Scientist: The target is response regulator PleD, or possibly one domain of it, with this sequence: MTTKRILIIDDDDGVRDIIQISLEVAAGWEVITACCGTEGLQLAQSEQPDAILLDVMMPDMDGATTFKRLQANPATQQIPTILLTAKAKMSEKQQFIALGVTGVITKPFEAMDLVDQIRTLLRWTN
The starting binder is a nanobody, numbered straight along its chain: QVQLQESGGGVVGPGGSLRLACAFSGRTINLFPIAWFRQTPGEERDFVAAINMINGKRSYGDFVEGRFTITRDNAKNTVNLQMNFLKPEDTADYYCAADDFSTGPLEFNYWGQGTQVTVSS

A model of the two together, with the target as the first chain:
Amino acid sequence: MTTKRILIIDDDDGVRDIIQISLEVAAGWEVITACCGTEGLQLAQSEQPDAILLDVMMPDMDGATTFKRLQANPATQQIPTILLTAKAKMSEKQQFIALGVTGVITKPFEAMDLVDQIRTLLRWTN
Amino acid sequence: QVQLQESGGGVVGPGGSLRLACAFSGRTINLFPIAWFRQTPGEERDFVAAINMINGKRSYGDFVEGRFTITRDNAKNTVNLQMNFLKPEDTADYYCAADDFSTGPLEFNYWGQGTQVTVSS
Repeated sequence: MTTKRILIIDDDDGVRDIIQISLEVAAGWEVITACCGTEGLQLAQSEQPDAILLDVMMPDMDGATTFKRLQANPATQQIPTILLTAKAKMSEKQQFIALGVTGVITKPFEAMDLVDQIRTLLRWTN
Repeated sequence: QVQLQESGGGVVGPGGSLRLACAFSGRTINLFPIAWFRQTPGEERDFVAAINMINGKRSYGDFVEGRFTITRDNAKNTVNLQMNFLKPEDTADYYCAADDFSTGPLEFNYWGQGTQVTVSS
């Protein structure tokens, strides 16, 4: 059994904490947290997580800019990234996928559902 | 500025093949994904295929089911869509789209004029 390492990039302390607890308790995954896009870029490269959960709406460096920089960096471009967003139409989700996003999770989410959604999007087994 | 021009559309019978080309020009040194979308009148655009111009990773819409292949031709500055085993439901306007990976929203900012594909029964 391989423990997964997830980087969470979200500027909301409460959301970040809830996600961390949910993933650690429900899946036993190791969670790395970043409070902003700049920190997220640094940690993605240094920590080489198995996946990134990236909030779209962040001040200063938003999720779109953060994602584009992850994709432009050879050291991080292979790490699958799931966007966290308040709402996305099917057409928007299709565009995110076409731009290289691995998946989209809509907020609000149930903590019990979050692990299953991540496993489905990344094609990970229990 | 990125400019996109589709070509290769036409009429074929069921089971036939077509090869679409998306010629791009402008900031050719920019790193951007290039994608194909399709649209029938009165419906939203459907994602067909994309190629990441940085690492070559490709992705396809679920309805493709292995029938289409997206490739890049660096010599001609084109991104091509090989469409095999065409079905009547593949009838649509096909659009090439791109983003130049500058700042801004996570969406495709450049679109071609489209090329019609008709699969007649």
Structures and binding effects here all come from computer models, not from measurements.

Scientist: Two swaps in CDR3 come first: leucine in place of Asp99 and tyrosine in place of Phe101. A help, a hindrance, or neither for predicted binding to the target?

Colleague: A hindrance, and a large one by prediction, so the starting design stays the working design. Asp99 forms a salt bridge with the target's Lys68 and lies against its Leu99, while Phe101 rests on Lys68 and Gln71. With both swaps the model settles on no reliable placement for either residue, so there are no new contacts to read. Leucine has no charge to offer Lys68, which may be part of the problem, but the pair can't be separated.

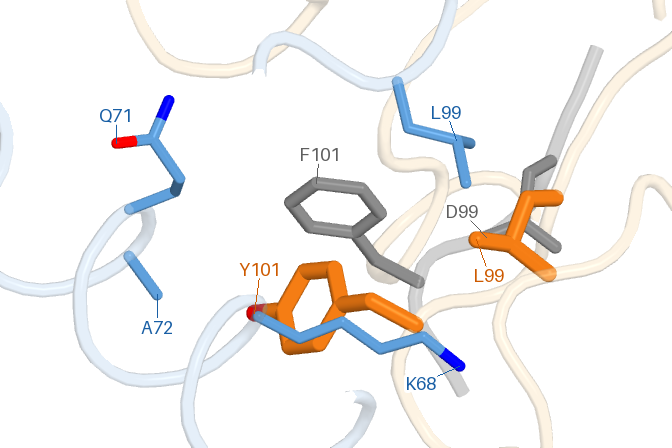
Close-up of leucine in place of Asp99 and tyrosine in place of Phe101, with old side chains gray, new ones orange, and the target's Lys68, Gln71, Ala72 and Leu99 blue. These views use one predicted model apiece and draw its polar contacts as dashes; a bond that most other predictions lack is treated as absent in the text.

Scientist: Next, glycine in place of Leu106, also in CDR3. In the model, does it tighten or loosen the complex?

Colleague: It loosens the predicted complex, so Leu106 stays. That leucine touches the target's Ala64, Phe67, Lys68, Phe96 and Leu99, a largely greasy patch. The glycine design has no dependable pose at this position. Since glycine has no side chain to cover such a patch, lost greasy contact is the likely reason.

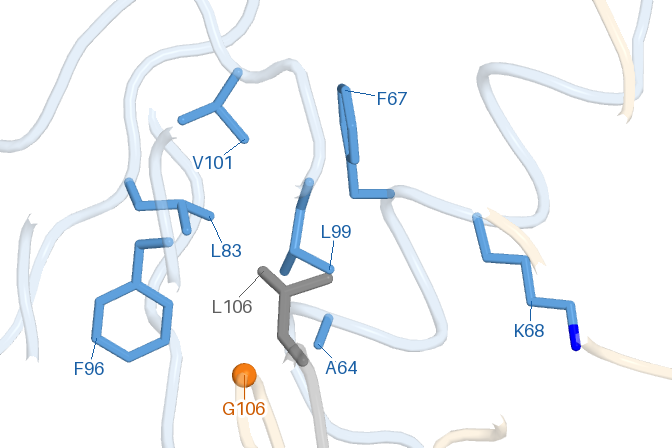
Close-up of glycine in place of Leu106, with the target's Ala64, Phe67, Lys68, Leu83, Phe96, Leu99 and Val101.

Scientist: What about tyrosine in place of Leu106? Is that design worth synthesizing, going by its predicted binding?

Colleague: No, it is predicted to bind less well, and the working design doesn't change. Tyr106 still meets Ala64 and Phe96 and reaches Val56, but it gives up Phe67, Lys68 and Leu99. Elsewhere, the binder's Phe47 gains Ile97, Ile54 gains Ala72, and Asn55 gains a hydrogen bond to Gln71. Against that, Phe37 loses Gln95, and the backbone of Pro105 loses its hydrogen bond to Lys68. Tyrosine is bulkier and more polar than leucine, so it probably suits this greasy patch less well.

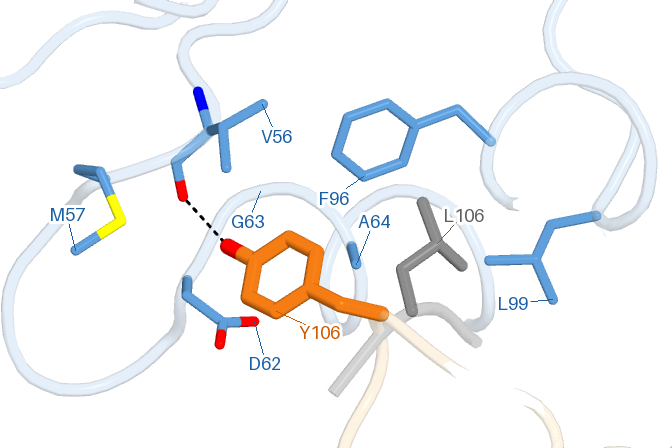
Close-up of tyrosine in place of Leu106, with the target's Val56, Met57, Asp62, Gly63, Ala64, Phe96 and Leu99.

Scientist: Staying in CDR3, does leucine in place of Phe108 leave predicted binding unchanged?

Colleague: Yes, predicted binding is about the same, and the swap is not carried forward. Phe108 sits on the target's Ala98 and Leu99. Leu108 keeps Leu99, loses Ala98, and adds contact with Gln95, including a hydrogen bond from its own backbone. The binder's Phe37 picks up Ala98 instead. Both side chains are greasy, which may be why one can stand in for the other.

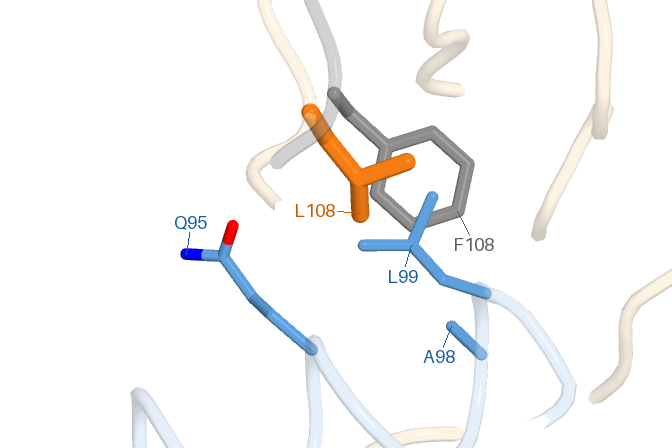
Close-up of leucine in place of Phe108, with the target's Gln95, Ala98 and Leu99.

Scientist: Now a pair: arginine in place of Leu31 in CDR1, and serine in place of Gly104 in CDR3. Your verdict: a help, a hindrance, or neither?

Colleague: A hindrance, according to the prediction, so both original residues stay. Leu31 has no lasting contact with the target, and Gly104 only grazes Ala64 and Lys68. Neither replacement has a trustworthy position in the model. The contacts don't explain the result, nor do they show which swap matters more.

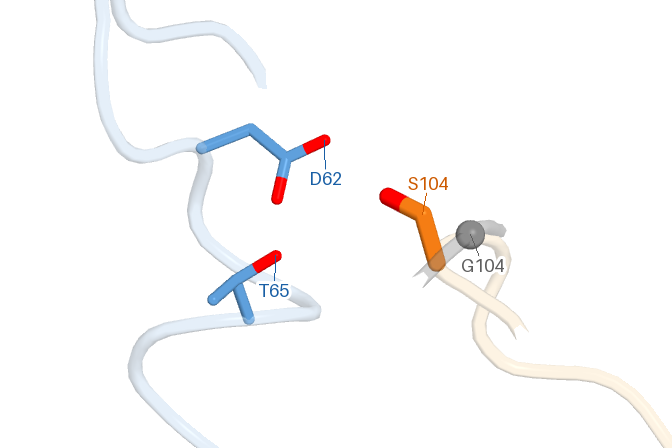
Close-up of serine in place of Gly104, with the target's Asp62 and Thr65.

Scientist: Two more in CDR3: serine in place of Thr103 and leucine in place of Glu107. Do they tighten or loosen the modelled complex?

Colleague: They tighten it, by prediction, and both swaps join the working design. Thr103 makes only slight contact with Lys68, whereas Ser103 hydrogen-bonds to it. Glu107 merely brushes Gln95 and Leu99, whereas Leu107 lies firmly against Gln95 and Phe96. Phe32, Phe37 and Phe47 also gain contacts, with Leu99, Ala98 and Ile97 respectively. There are costs: Pro105 loses its backbone bond to Lys68, and Leu106 leaves Ala64 and Phe67. A greasy leucine should suit Phe96 better than a charged glutamate does, though the gain belongs to the pair.

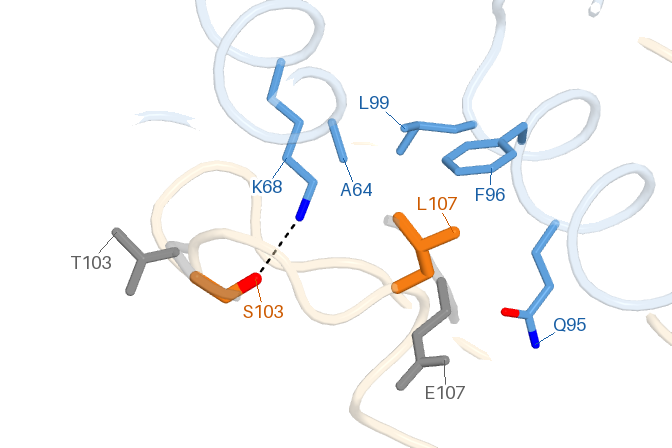
Close-up of serine in place of Thr103 and leucine in place of Glu107, with the target's Ala64, Lys68, Gln95, Phe96 and Leu99.

Scientist: On that new working design, consider aspartate in place of Ser102 and serine in place of Pro105, again in CDR3. Does the predicted binding make it worth synthesizing?

Colleague: Yes, likely worth it: the prediction improves again, and both swaps are kept. Position 102 has no steady contact before or after. Pro105 lightly touches Asp62, Ala64 and Thr65, while Ser105 hydrogen-bonds to Asp62 through both its backbone and its side chain. Asn55 also gains a hydrogen bond to the backbone of Gln71, and the backbone of Asp100 gains one to Lys68, while that of Leu106 loses its own. Serine's hydroxyl gives Asp62 a polar partner that proline lacks, a plausible reason, but Asp102's share is unknown.

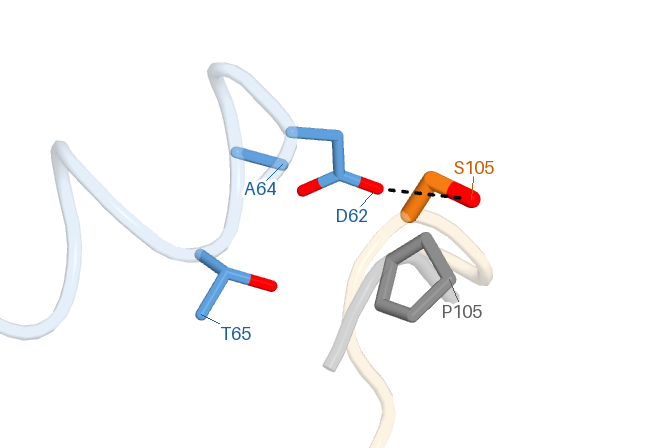
Close-up of serine in place of Pro105, with the target's Asp62, Ala64 and Thr65.

Scientist: Does putting glutamine in place of Phe101 and tyrosine in place of Ser103 leave predicted binding unchanged?

Colleague: No, predicted binding goes down, so Phe101 and Ser103 remain. Phe101 lies on Lys68 and Ala72, and Gln101 only skims them. Tyr103 loses the hydrogen bond that Ser103 makes to Lys68. The bonds from Asn55 to Gln71 and from Asp100 to Lys68 vanish too. Glutamine lacks the broad greasy face of phenylalanine, which may account for the weaker contact there.

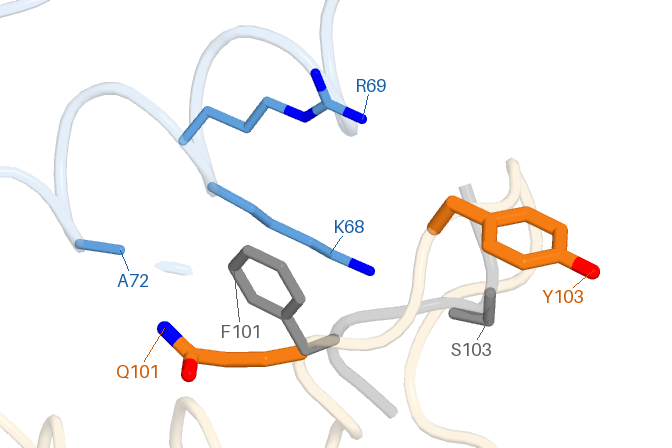
Close-up of glutamine in place of Phe101 and tyrosine in place of Ser103, with the target's Lys68, Arg69 and Ala72.

Scientist: Back to position 99, with leucine in place of Asp99, this time alongside alanine in place of Ser105. A help, a hindrance, or neither?

Colleague: A hindrance, the model predicts, and neither swap is carried forward. The binder's new Leu99 still touches Lys68 and the target's own Leu99, but the salt bridge is gone. Ala105 loses both hydrogen bonds to Asp62 and makes a backbone one to Lys68 instead. Leu106 gains Ala64 and Phe96, and Phe101 gains a backbone bond to Lys68, while Gly104 loses one and Leu107 leaves Leu99. The likely cost is polar: one swap removes a charge facing Lys68, the other a hydroxyl facing Asp62.

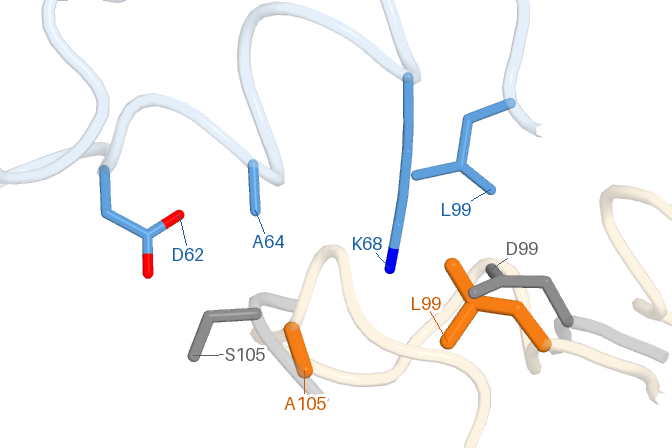
Close-up of leucine in place of Asp99 and alanine in place of Ser105, with the target's Asp62, Ala64, Lys68 and Leu99.

Scientist: And proline in place of Asp99, together with arginine in place of Ser103? Does that tighten or loosen the complex in the model?

Colleague: It loosens the predicted complex, so the working design stands. Pro99 keeps touching the target's Leu99 but has no salt bridge to Lys68. At position 103, a backbone hydrogen bond to Lys68 replaces the one from serine's side chain. Leu106 gains Ala64, Leu83 and Phe96, while Phe32 loses Gln71 and Leu99, and Asn55 loses its bond to Gln71. The pair removes a negative charge near Lys68 and adds a positive one, which is probably unfavorable.

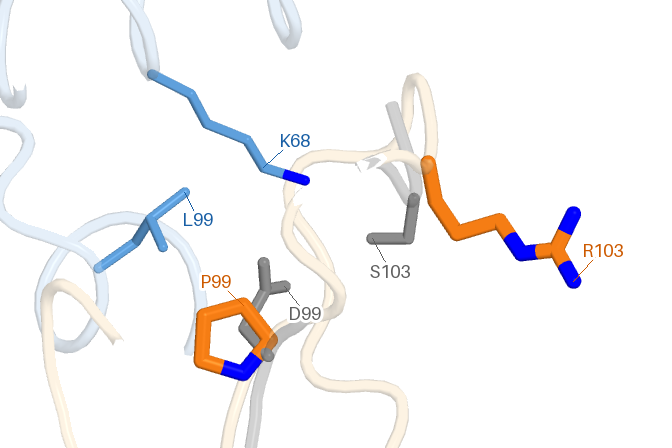
Close-up of proline in place of Asp99 and arginine in place of Ser103, with the target's Lys68 and Leu99.

Scientist: Now phenylalanine in place of Pro33 in CDR1, with arginine in place of Ser105 in CDR3. Is this design worth synthesizing, judging by its predicted binding?

Colleague: No, its predicted binding is weaker, and both swaps are dropped. Phe33 touches the target's Leu99, just as Pro33 does. Arg105 loses both hydrogen bonds to Asp62, leaving a backbone one to Lys68. Leu106 gains Ala64, Phe67 and Lys68, but Gly104 loses its backbone bond to Lys68 and Leu107 loses Leu99. Arginine's charge could in principle suit Asp62, yet no such contact appears; the lost serine bonds are the more likely explanation.

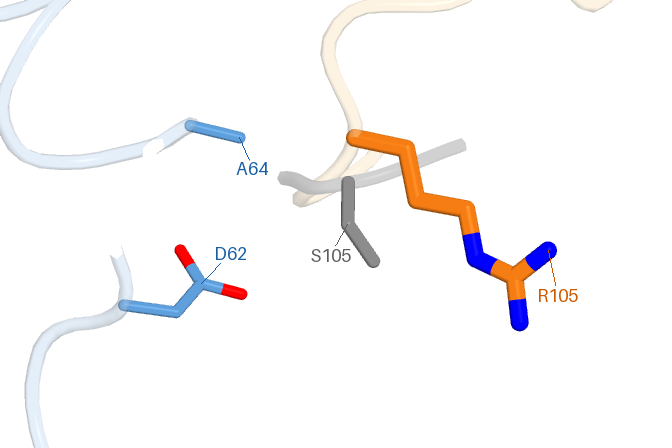
Close-up of arginine in place of Ser105, with the target's Asp62 and Ala64.

Scientist: Does phenylalanine in place of Pro33, now paired with tyrosine in place of Ala50 in CDR2, leave predicted binding unchanged?

Colleague: No, predicted binding goes down, and by a large margin. Pro33 and Ala50 stay. Pro33 rests on the target's Leu99 and Ala50 on its Ala98. With the swaps, the model can't place either residue with confidence. Tyrosine is far larger than alanine, so crowding is a reasonable guess, but this pair doesn't isolate it.

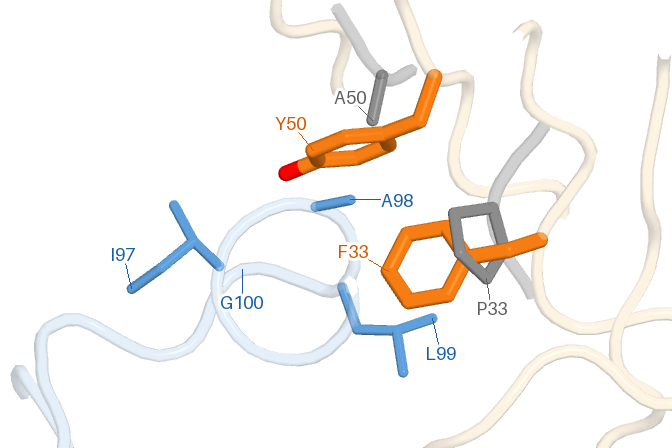
Close-up of phenylalanine in place of Pro33 and tyrosine in place of Ala50, with the target's Ile97, Ala98, Leu99 and Gly100.

Scientist: Two CDR3 swaps again: asparagine in place of Phe101 and leucine in place of Gly104. Your verdict: help, hindrance, or neither?

Colleague: A hindrance, by prediction, so the working design is unchanged. Phe101 covers Lys68 and Ala72, whereas Asn101 makes only faint contact with Lys68. Gly104 gives up its backbone hydrogen bond to Lys68, and Leu104 just grazes Asp62 and Thr65. The side-chain bonds from Ser103 to Lys68 and from Ser105 to Asp62 disappear as well. Asparagine is small and polar, so it probably can't replace phenylalanine's greasy cover, but leucine may share the blame.

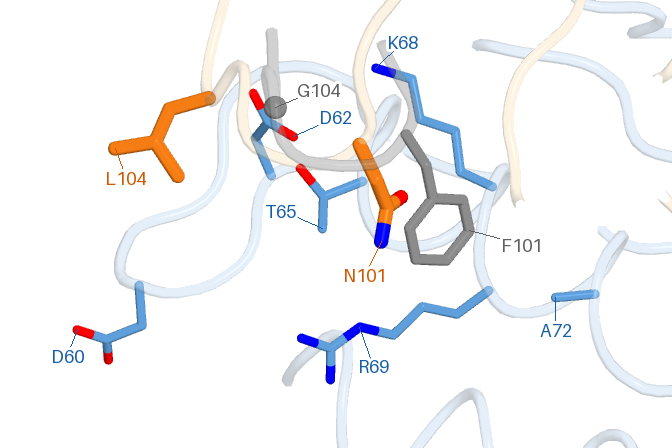
Close-up of asparagine in place of Phe101 and leucine in place of Gly104, with the target's Asp60, Asp62, Thr65, Lys68, Arg69 and Ala72.

Scientist: A single swap in CDR1 next: glycine in place of Leu31. Does the modelled complex tighten or loosen?

Colleague: It loosens, according to the prediction, and Leu31 stays. Neither residue holds a steady contact with the target. The visible change is next door, where Phe32 loses Lys68, Gln71 and Leu99. Whether that loss causes the drop isn't clear from the contacts.

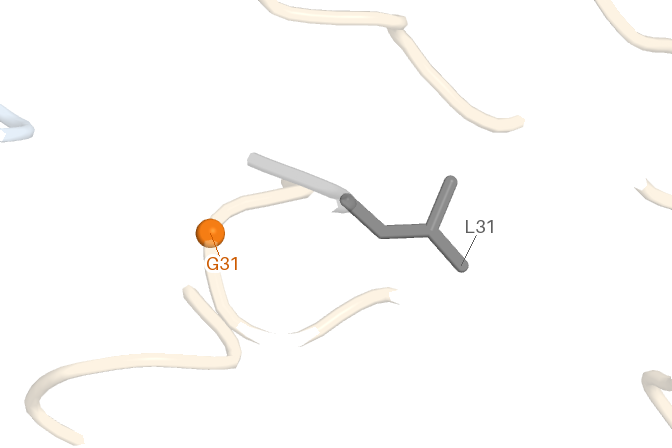
Close-up of glycine in place of Leu31, with the old binder laid onto the new pose and no target residue close enough to be drawn.

Scientist: What of tyrosine in place of Phe32 in CDR1, with asparagine in place of Phe101 in CDR3? Worth synthesizing on its predicted binding?

Colleague: No, the model expects weaker binding, and neither swap is kept. Phe32 touches Lys68, Gln71 and Leu99; Tyr32 has no lasting contact. Asn101 stays against Lys68 but loses Ala72. Two hydrogen bonds to Lys68 also go, one from the backbone of Asp100 and one from the side chain of Ser103. Replacing two greasy rings with more polar side chains probably weakens the cover here, though the shares are unknown.

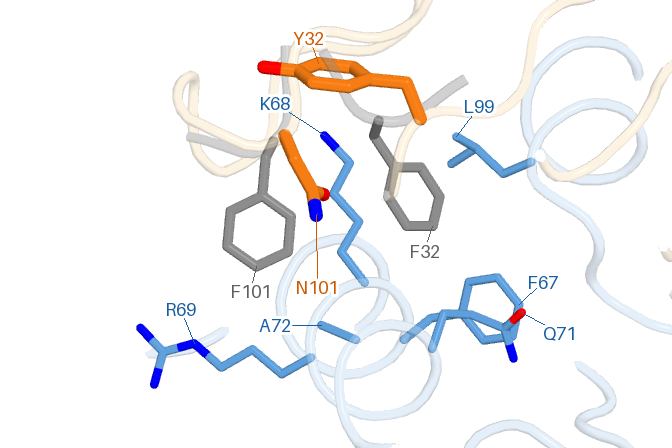
Close-up of tyrosine in place of Phe32 and asparagine in place of Phe101, with the target's Phe67, Lys68, Arg69, Gln71, Ala72 and Leu99.

Scientist: Does threonine in place of Pro33, by itself, leave predicted binding unchanged?

Colleague: No, predicted binding goes up, and Thr33 enters the working design. It touches the target's Leu99, as Pro33 does. Phe37 gains Gln94, while Phe32 loses Lys68, Gln71 and Leu99. That is the same Phe32 loss seen with glycine at position 31, so it can't settle an outcome on its own. The contacts don't really explain this gain.

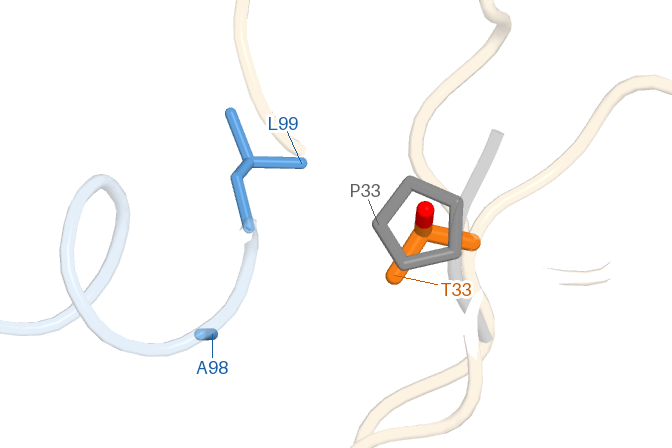
Close-up of threonine in place of Pro33, with the target's Ala98 and Leu99.

Scientist: Then serine in place of Asn30 in CDR1 and proline in place of Phe108 in CDR3. A help, a hindrance, or neither?

Colleague: A hindrance, and a large one in the prediction, so both swaps are rejected. Asn30 has no steady contact, but Phe108 lies on Gln95, Ala98 and Leu99. The model gives no reliable pose for either new residue. Proline offers less greasy surface than phenylalanine or leucine, which may matter here, though Ser30 can't be ruled out.

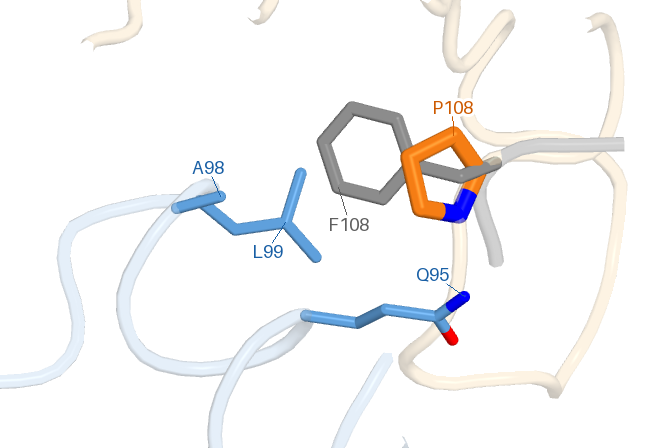
Close-up of proline in place of Phe108, with the variant laid onto the earlier design's pose and the target's Gln95, Ala98 and Leu99.

Scientist: So which design finishes best, and how does it compare with the start?

Colleague: The working design with Thr33, Asp102, Ser103, Ser105 and Leu107. It is predicted to bind far better than the start, with moderate confidence in its interface. Its sequence: QVQLQESGGGVVGPGGSLRLACAFSGRTINLFTIAWFRQTPGEERDFVAAINMINGKRSYGDFVEGRFTITRDNAKNTVNLQMNFLKPEDTADYYCAADDFDSGSLLFNYWGQGTQVTVSS

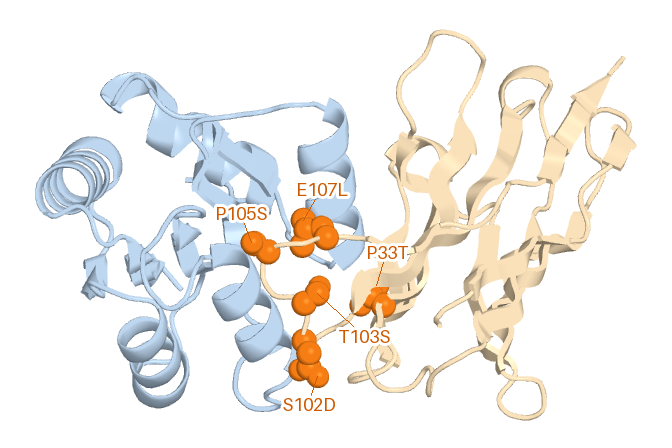
The whole final complex, target pale blue and binder pale orange, with the side chains that differ from the start as orange spheres.

Scientist: What does this target want from a binder, then?

Colleague: The predictions favor a CDR3 that combines charge, hydrogen bonds and greasy cover. Position 99 wants an acid facing Lys68: leucine and proline both do worse there in the model, though always with a partner swap. Position 101 favors phenylalanine over Lys68 and Ala72; tyrosine, glutamine and asparagine all sit in losing pairs.

Small residues suit the stretch between. Ser103 and Ser105 arrive in improving pairs, and larger replacements at either position come with predicted losses, as does alanine at 105. Gly104 is best left alone, since serine and leucine both appear only in losing pairs.

Further along, greasy side chains are favored. Leu106 beats glycine and tyrosine in single swaps, although its direct contacts shift and none is listed in the final interface. Leu107 covers Gln95, Phe96 and Leu99. Position 108 accepts phenylalanine or leucine against Gln95, Ala98 and Leu99, while proline belongs to a pair that fares much worse in the model.

Outside CDR3, threonine at 33 is a clear predicted gain on its own, and phenylalanine there appears only in losing pairs. Keep Ala50 small beside Ala98, and keep Leu31 even though it lacks steady contact. The framework's Phe37 and Phe47 add greasy cover around Gln94 and Ala98, but no swap tests them. Above all, the predictions favor avoiding three things: removing the acid at 99, stripping greasy cover from CDR3, and adding bulk at position 50, though that last point rests on a single pair.